# Mutational analysis of a minibinder against an SH3b domain-containing protein

The starting design was a helical minibinder of 68 residues that had no well-defined position on its target, an SH3b domain-containing protein from Alphaproteobacteria. All complexes described here were modeled, and the binding outcomes drawn from them are predictions rather than measurements.

Target sequence: MTRSHLATALRMAALCTLGAAAPAAAQPLDVPFDTYCPPDAQAACFGAATVMGLDPNGDGFLAVRTGPGTQYPMIARIHNGDRVGTYGGVGGWYAISFGPGDRLGWAHGNWLGNHIP

Starting binder: QSEAERRAFFRQAVELLFEIHEPGISRSARRERLRELEELADEAEEAGFGDIARQAREPVRRVLRRMQ

Co-folded model of the target and the binder:
Amino acid sequence: MTRSHLATALRMAALCTLGAAAPAAAQPLDVPFDTYCPPDAQAACFGAATVMGLDPNGDGFLAVRTGPGTQYPMIARIHNGDRVGTYGGVGGWYAISFGPGDRLGWAHGNWLGNHIP
Amino acid sequence: QSEAERRAFFRQAVELLFEIHEPGISRSARRERLRELEELADEAEEAGFGDIARQAREPVRRVLRRMQ
């Protein structure tokens, strides 16, 4: 019968609602960063890391912000085990790409580990 | 050469990098993931993202040397 169809339709409707609320590509950062790797880069311009070390009994999230500092507005929350792309850092903060929409933002490196390379 | 397409290549490379470095990965699975990363680099170069291609190929060579 059609129960898988109904479940799929409900998920598609929910995704449409969530998709309307996910304008990451249109929302500018207060401190933008270049995702383009110039030809003369001396090291890899991008890499990967994993969110880790958050207290599971505390807030349980790492803020992603519009710039490299707690003075910048939070735009998202990421959690232990979440994997991010990294584009470099400023003062202990990493420029990252995150989430299924490849959103851009800044997150504090104290809670990023397993860096690759 | 859209920015969205560029970021999709980067995300796929990142996913492969995580798989290649996964604890407990078999030697043969790691080689297959490295082949996939090199193929992704070739695709990125053909799409005009030569910088991504160069960046993806360096870890392939580094990991292959360490597997010797």

Each round was compared with the baseline, the best design up to that point. Mutations always refer to the binder.

## Helix 1, the adjoining loop and helix 3

Round 1 introduced F18K+E22K, in helix 1 and the loop after it, where neither original residue had an assignable partner. Computed binding went down. The binder still lacked a reliable placement, so no contacts could explain the decline.

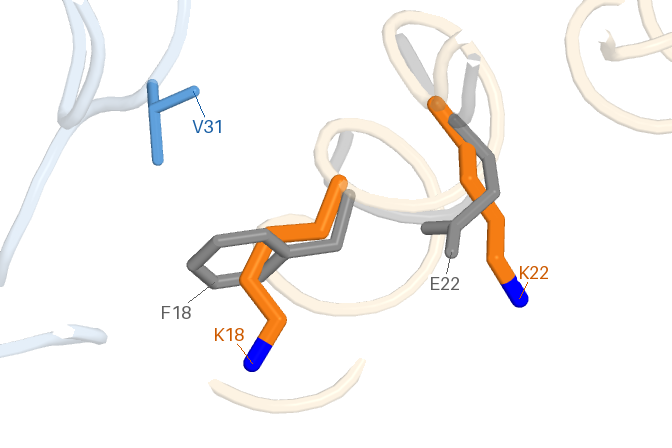
F18K+E22K near target Val31, with the old binder overlaid on the new pose; old side chains are gray, new ones orange and target residues blue. The close-ups each come from a single predicted structure, whose polar contacts are dashed; the text goes by what most predictions agree on, which may be fewer bonds.

In round 2, L17Y+D51L replaced a leucine in helix 1 and an aspartate in helix 3, both without defined contacts. The pair was predicted to destabilize the complex. With the pose unresolved, the cause was unclear.

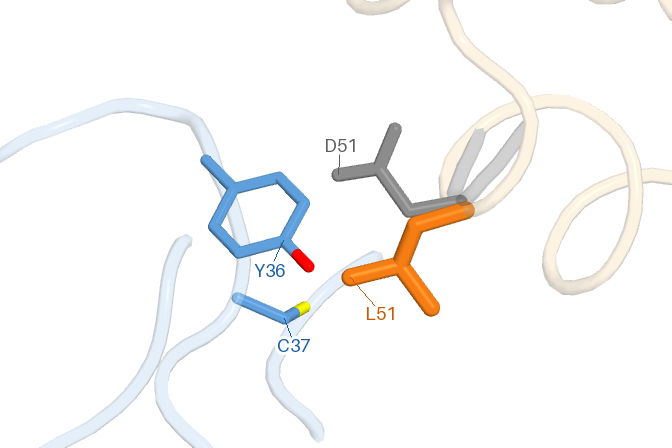
D51L near target Tyr36 and Cys37, with the old binder overlaid on the new pose.

Round 3 tested Q55S, shortening a helix 3 glutamine that had no known partner. Predicted affinity stayed about level, the placement remained uncertain, and the mutation was not kept.

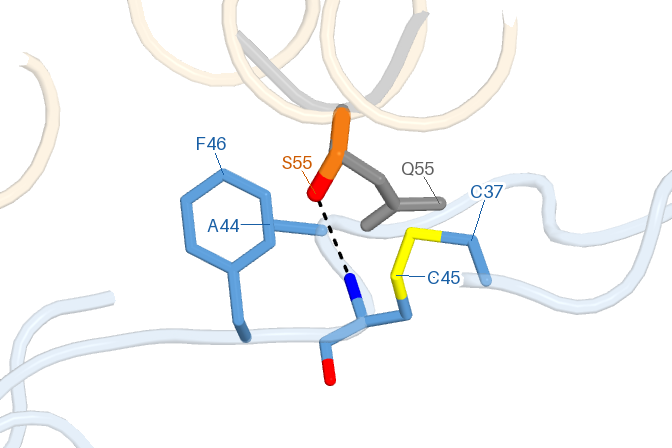
Q55S near target Cys37, Ala44, Cys45 and Phe46, with the old binder overlaid on the new pose.

Round 4 made R7I, removing a positive charge from an equally unplaced residue of helix 1. This was predicted to be harmless, but no dependable pose emerged, and the starting design remained the baseline.

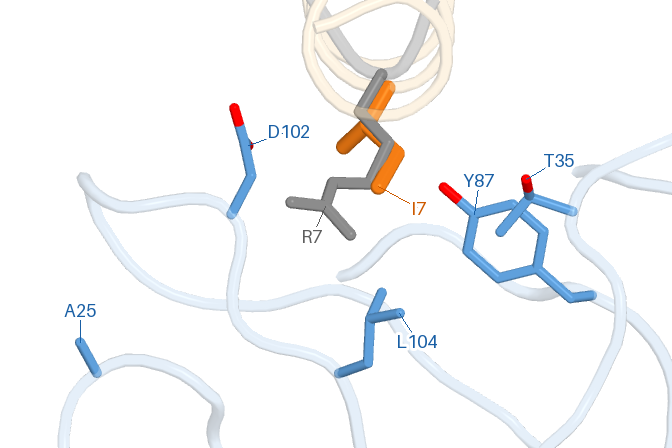
R7I near target Thr35, Tyr87, Asp102 and Leu104.

Round 5 combined R7F+A13I in helix 1 with Q55S+P59H in helix 3, all at positions without established contacts. Predicted affinity rose sharply, and this design became the baseline. The binder now had a defined pose. Phe7 lay against target Thr35, Asp102 and Leu104, while Ile13 found no lasting partner. Ser55 rested on target Phe46, and His59 met Ala44 and Ile116 and hydrogen-bonded to the Phe46 backbone. Removing a proline may have regularized helix 3 while supplying a hydrogen-bonding side chain. Q55S had done little alone, but no single mutation could be credited.

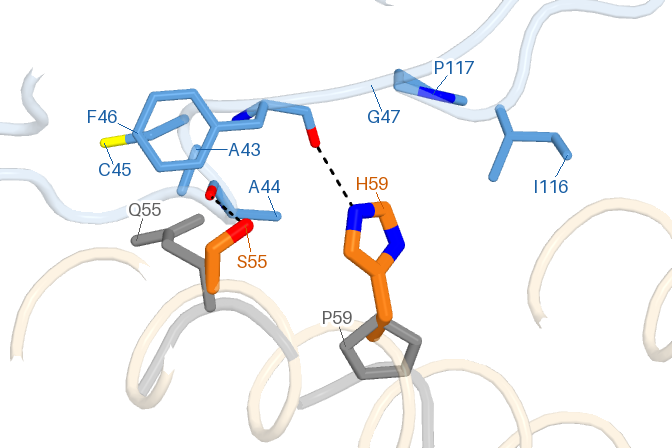
Q55S+P59H beside target Ala44, Cys45, Phe46 and Ile116.

## Helix 1 near target Asp102

In round 6, F7H+F10A replaced two phenylalanines of helix 1. Phe7 had touched target Thr35, Asp102 and Leu104, and Phe10 had covered Phe46, Gly85 and Tyr87. The change was predicted to be harmful. The binder shifted, leaving His7 with only Leu104 and Ala10 with only Phe46. Binder Glu22 gained a salt bridge to target Arg83, but binder Arg54 lost its hydrogen bonds to the Cys37 and Pro38 backbone. Reduced aromatic packing was a plausible cause.

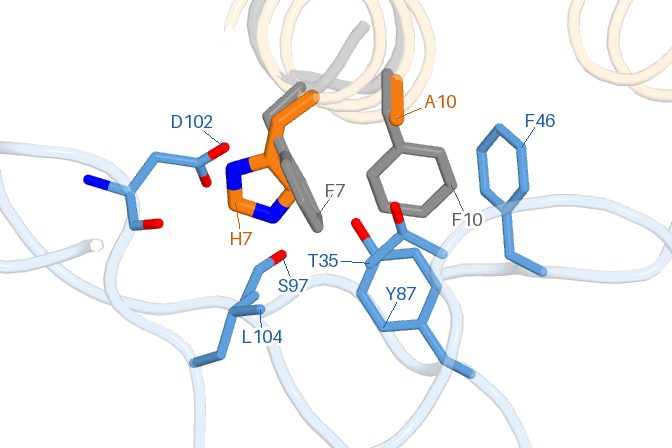
F7H+F10A near target Thr35, Phe46, Tyr87 and Leu104, with the old binder overlaid on the new pose.

Round 7 applied F7R alone, returning the original arginine in place of the ring that touched target Thr35, Asp102 and Leu104. Computed binding went up, and the mutation was carried forward. Arg7 lay along Asp102 and Leu104 and hydrogen-bonded to the Asp102 backbone. Binder Phe10 also reached target Ser97, and binder Asp51 reached Phe46. A long, positive hydrogen-bond donor probably suited this acidic spot better than a phenyl ring.

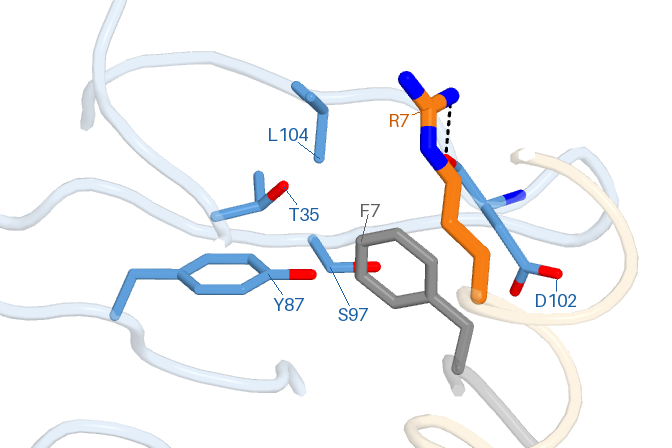
F7R beside target Thr35, Asp102 and Leu104.

Round 8 paired R7N, at the arginine bonded to target Asp102, with E39K, at a helix 2 glutamate outside the interface. Predicted affinity fell steeply. Asn7 still touched Asp102 but lost the hydrogen bond and Leu104, and binder Asp51 left target Phe46. Because Lys39 made no persistent contact, the shorter, neutral residue at position 7 was the likelier cause, although an indirect effect of the charge reversal remained possible.

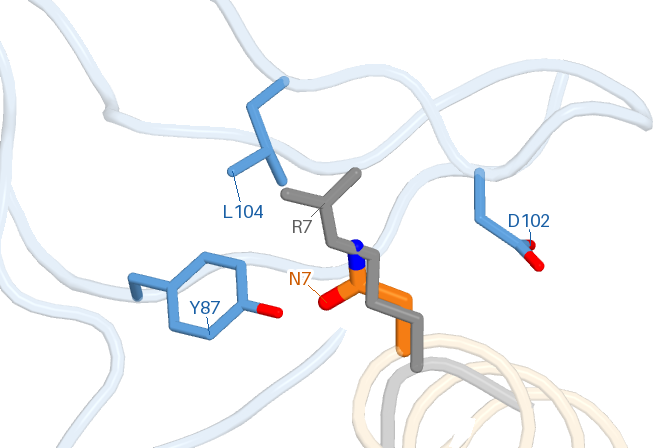
R7N near target Tyr87, Asp102 and Leu104.

## The faces and margins of the helices

Round 9 introduced I13A in helix 1 and E58I in helix 3, where neither old residue held a steady target contact. Together they were predicted to stabilize the complex, and both entered the baseline. Ala13 settled against target Phe46, and Ile58 against Ala43 and Ala44. Helix 1 also adjusted: Arg6 hydrogen-bonded to target Thr35, Phe10 traded Gly85 and Ser97 for Thr35, and Val14 traded Ala48 for Phe46. Alanine may have allowed a closer approach while isoleucine covered a small nonpolar patch, but their contributions were not separated.

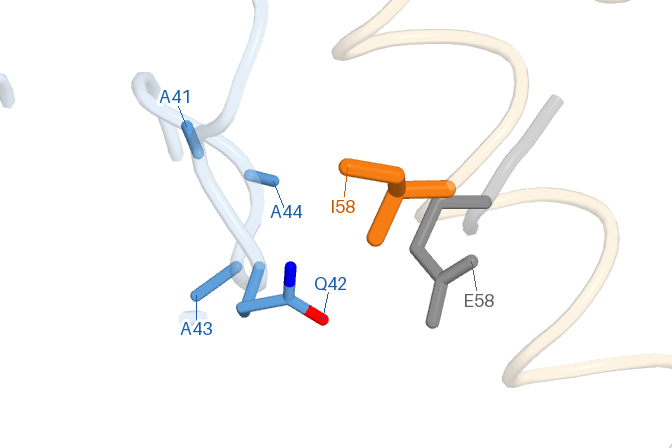
E58I beside target Ala41, Gln42, Ala43 and Ala44.

Round 10 tested A8L+E22A. Ala8 in helix 1 had only grazed target Asp102, as loop residue Glu22 had grazed Arg83. Computed binding hardly moved, and the baseline stood. Neither replacement engaged the target, suggesting that both positions were peripheral.

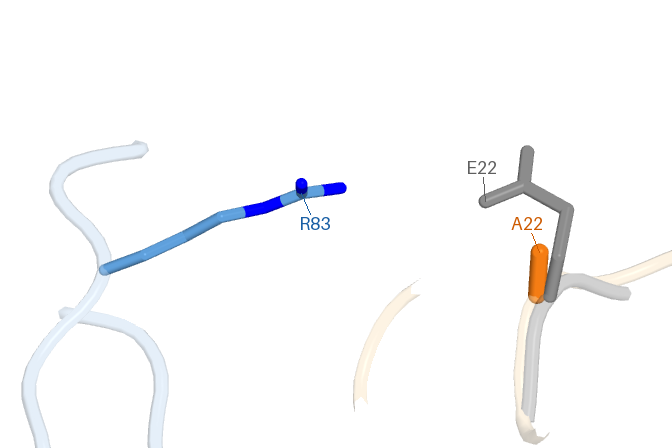
E22A near target Arg83.

Round 11 made R7Y+F18M+E36L+D51W across all three helices. Arg7 had touched target Asp102, and Phe18 had covered Ala48, Ala49, Arg83 and Ile116. Glu36 had no regular partner, while Asp51 met Tyr36 and Cys37 and hydrogen-bonded to the Cys37 backbone. The set was predicted to destabilize the complex severely. The defined pose disappeared, perhaps because several anchoring side chains changed at once.

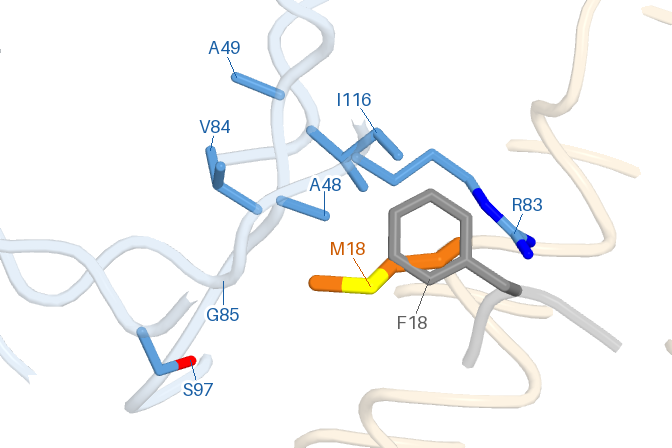
F18M near target Ala48, Ala49, Arg83 and Ile116.

In round 12, Q12V+F18E altered a helix 1 glutamine without stable contacts and the phenylalanine covering target Ala48, Ala49, Arg83 and Ile116. Predicted affinity fell. In a shifted pose, Glu18 retained only Ala48 and Arg83, with no salt bridge. Val12 touched target Met12 and Leu15, and binder Arg7 formed a salt bridge with Asp102. These gains apparently did not offset putting a charge on a largely nonpolar patch.

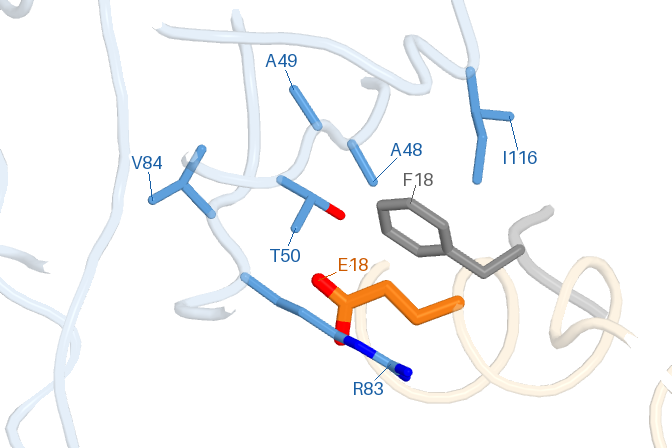
F18E beside target Ala48, Ala49, Arg83 and Ile116.

Round 13 introduced R6Q+I58W. Arg6 had hydrogen-bonded to the side chain and backbone of target Thr35, and Ile58 had rested on Ala43 and Ala44. The pair was predicted to be harmful. Gln6 merely brushed Thr35, and Trp58 reached no further partners despite its size. Binder Val14 left target Phe46, and binder Arg62 kept contact with Pro117 but lost its hydrogen bond there. The missing hydrogen bonds, crowding by tryptophan, or both could have been responsible.

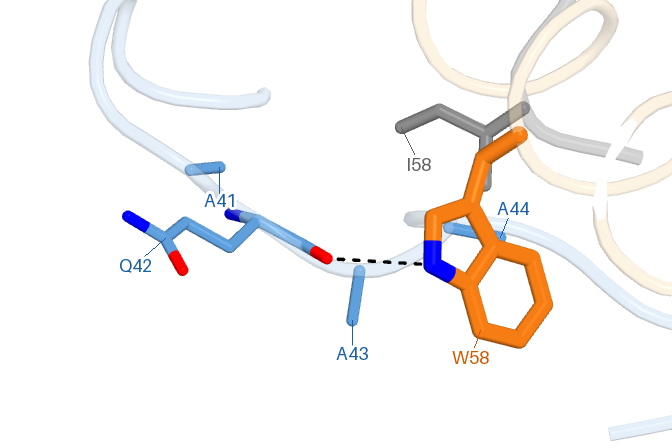
I58W beside target Ala43 and Ala44.

## Around target Phe46

Round 14 combined R7K+F10Y+A13K+I52V. Arg7 had contacted target Asp102, and Phe10 had met Thr35, Phe46 and Tyr87. Ala13 had sat against Phe46, which Ile52 of helix 3 only skimmed. Computed binding dropped sharply, and the binder could no longer be placed reliably. Three substitutions were conservative, so the long, charged Lys13 next to Phe46 was a natural suspect, though it was never tested alone.

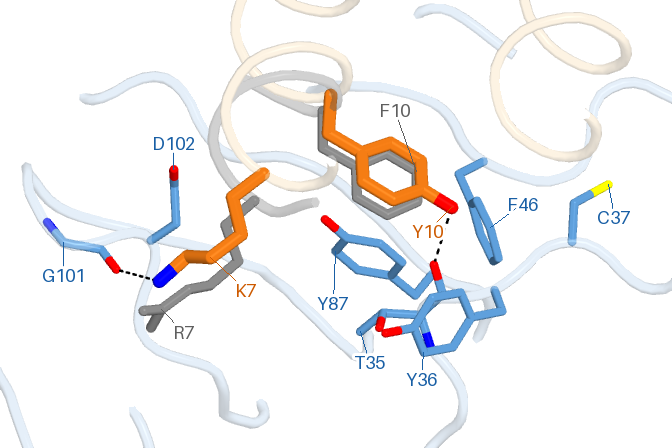
R7K+F10Y near target Thr35, Phe46, Tyr87 and Asp102.

Round 15 made F9P+V14I in helix 1, where Phe9 had no consistent contact and Val14 touched target Phe46 and Gly85. Predicted affinity was essentially unchanged, and neither mutation was adopted. Pro9 stayed clear of the target, and Ile14 kept the partners of valine. Binder Arg7 gained hydrogen bonds to target Tyr87 and Ser97 and a salt bridge to Asp102. These may have balanced the loss of binder Arg6 from Thr35 and of binder Phe18 from Ile116.

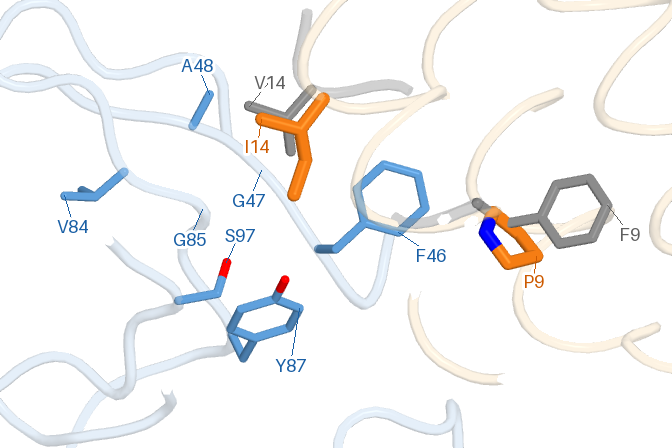
F9P+V14I, with target Phe46, Gly85, Tyr87 and Ser97 drawn.

In round 16, Q12W+I52L replaced the unengaged Gln12 and the isoleucine at the fringe of target Phe46. The changes were predicted to be neutral and were not retained. Trp12 just reached target Ser4 and Leu6, and Leu52 stayed marginal to Phe46, so neither seemed to bury much new surface.

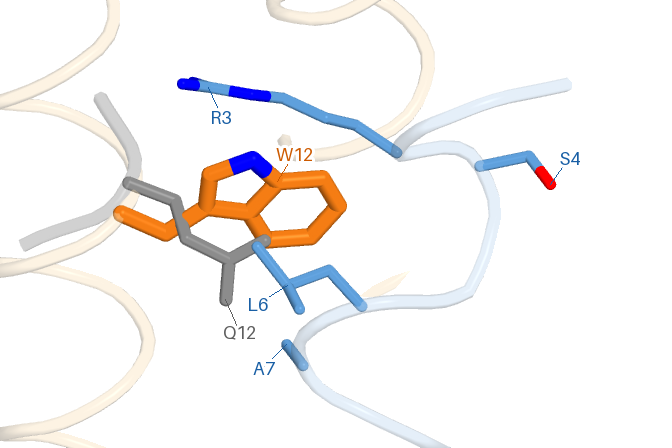
Q12W near target Ser4 and Leu6.

Round 17 tested R7Y+S55D. Arg7 had lain against target Asp102, while Ser55 had touched Ala44 and Phe46 and hydrogen-bonded to the Cys45 backbone. Computed binding went down by a wide margin. Tyr7 met Thr35, Asp102 and Leu104, and Asp55 kept the contacts of serine while also pressing against Cys45, so lost contacts did not explain the result. Removing a positive charge near Asp102 and partly burying a carboxylate beside Phe46 may each have been costly.

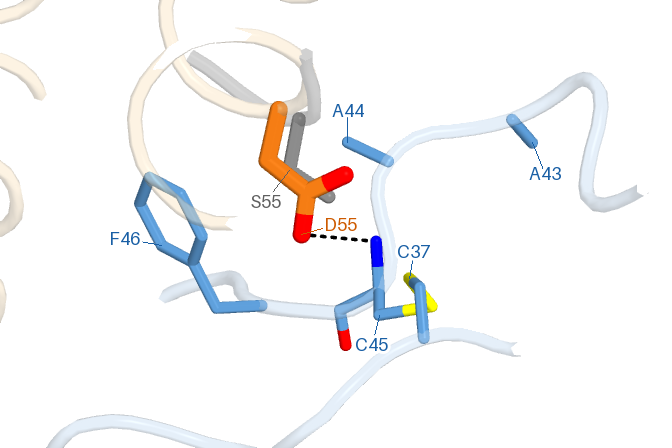
S55D beside target Ala44, Cys45 and Phe46.

## The preferred interface

The best design came from round 9. It differed from the start only by Q55S+E58I+P59H, all in helix 3, yet had a confidently modeled interface and far higher predicted affinity.

Final binder: QSEAERRAFFRQAVELLFEIHEPGISRSARRERLRELEELADEAEEAGFGDIARSARIHVRRVLRRMQ

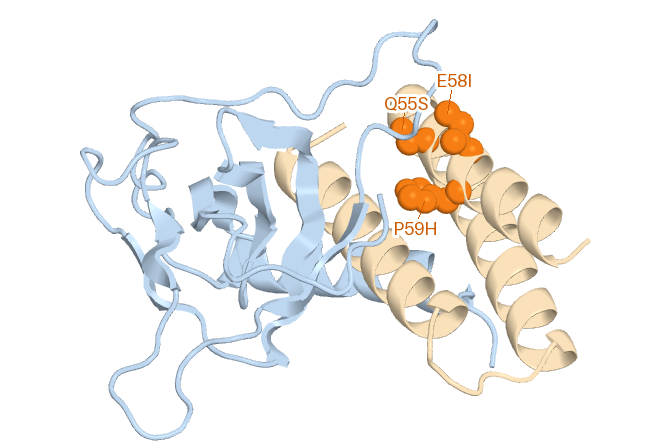
The final complex, with the target pale blue, the binder pale orange and side chains that differ from the start as orange spheres.

The predictions favored a binder that surrounded target Phe46 with two helices. Helix 1 supplied a nonpolar face, with Phe10, a small Ala13, Val14 and Leu17 all meeting Phe46, and Phe18 covering the patch around Ala48 and Ile116. Isoleucine appeared acceptable at position 14. Arginines suited the polar edge, with Arg6 bonded to target Thr35, Arg7 against Asp102, and Arg11 in a salt bridge with Asp102.

Helix 3 mainly recognized the target backbone through hydrogen bonds: Asp51 to Cys37, Arg54 to Cys37 and Pro38, Ser55 to Cys45, His59 to Phe46, and Arg62 to Pro117. The favored combination had a small, neutral residue at 55, a medium-sized hydrophobic one at 58 over target Ala43 and Ala44, and histidine rather than proline at 59.

Most warnings came from combined mutations and were therefore tentative. The predictions argued against charges at binder positions 13, 18 and 55, bulky rings at 51 and 58, trimming Phe10, and replacing Arg6 or Arg7. Changes at the peripheral positions 8, 9, 12, 22 and 52 offered no predicted gain.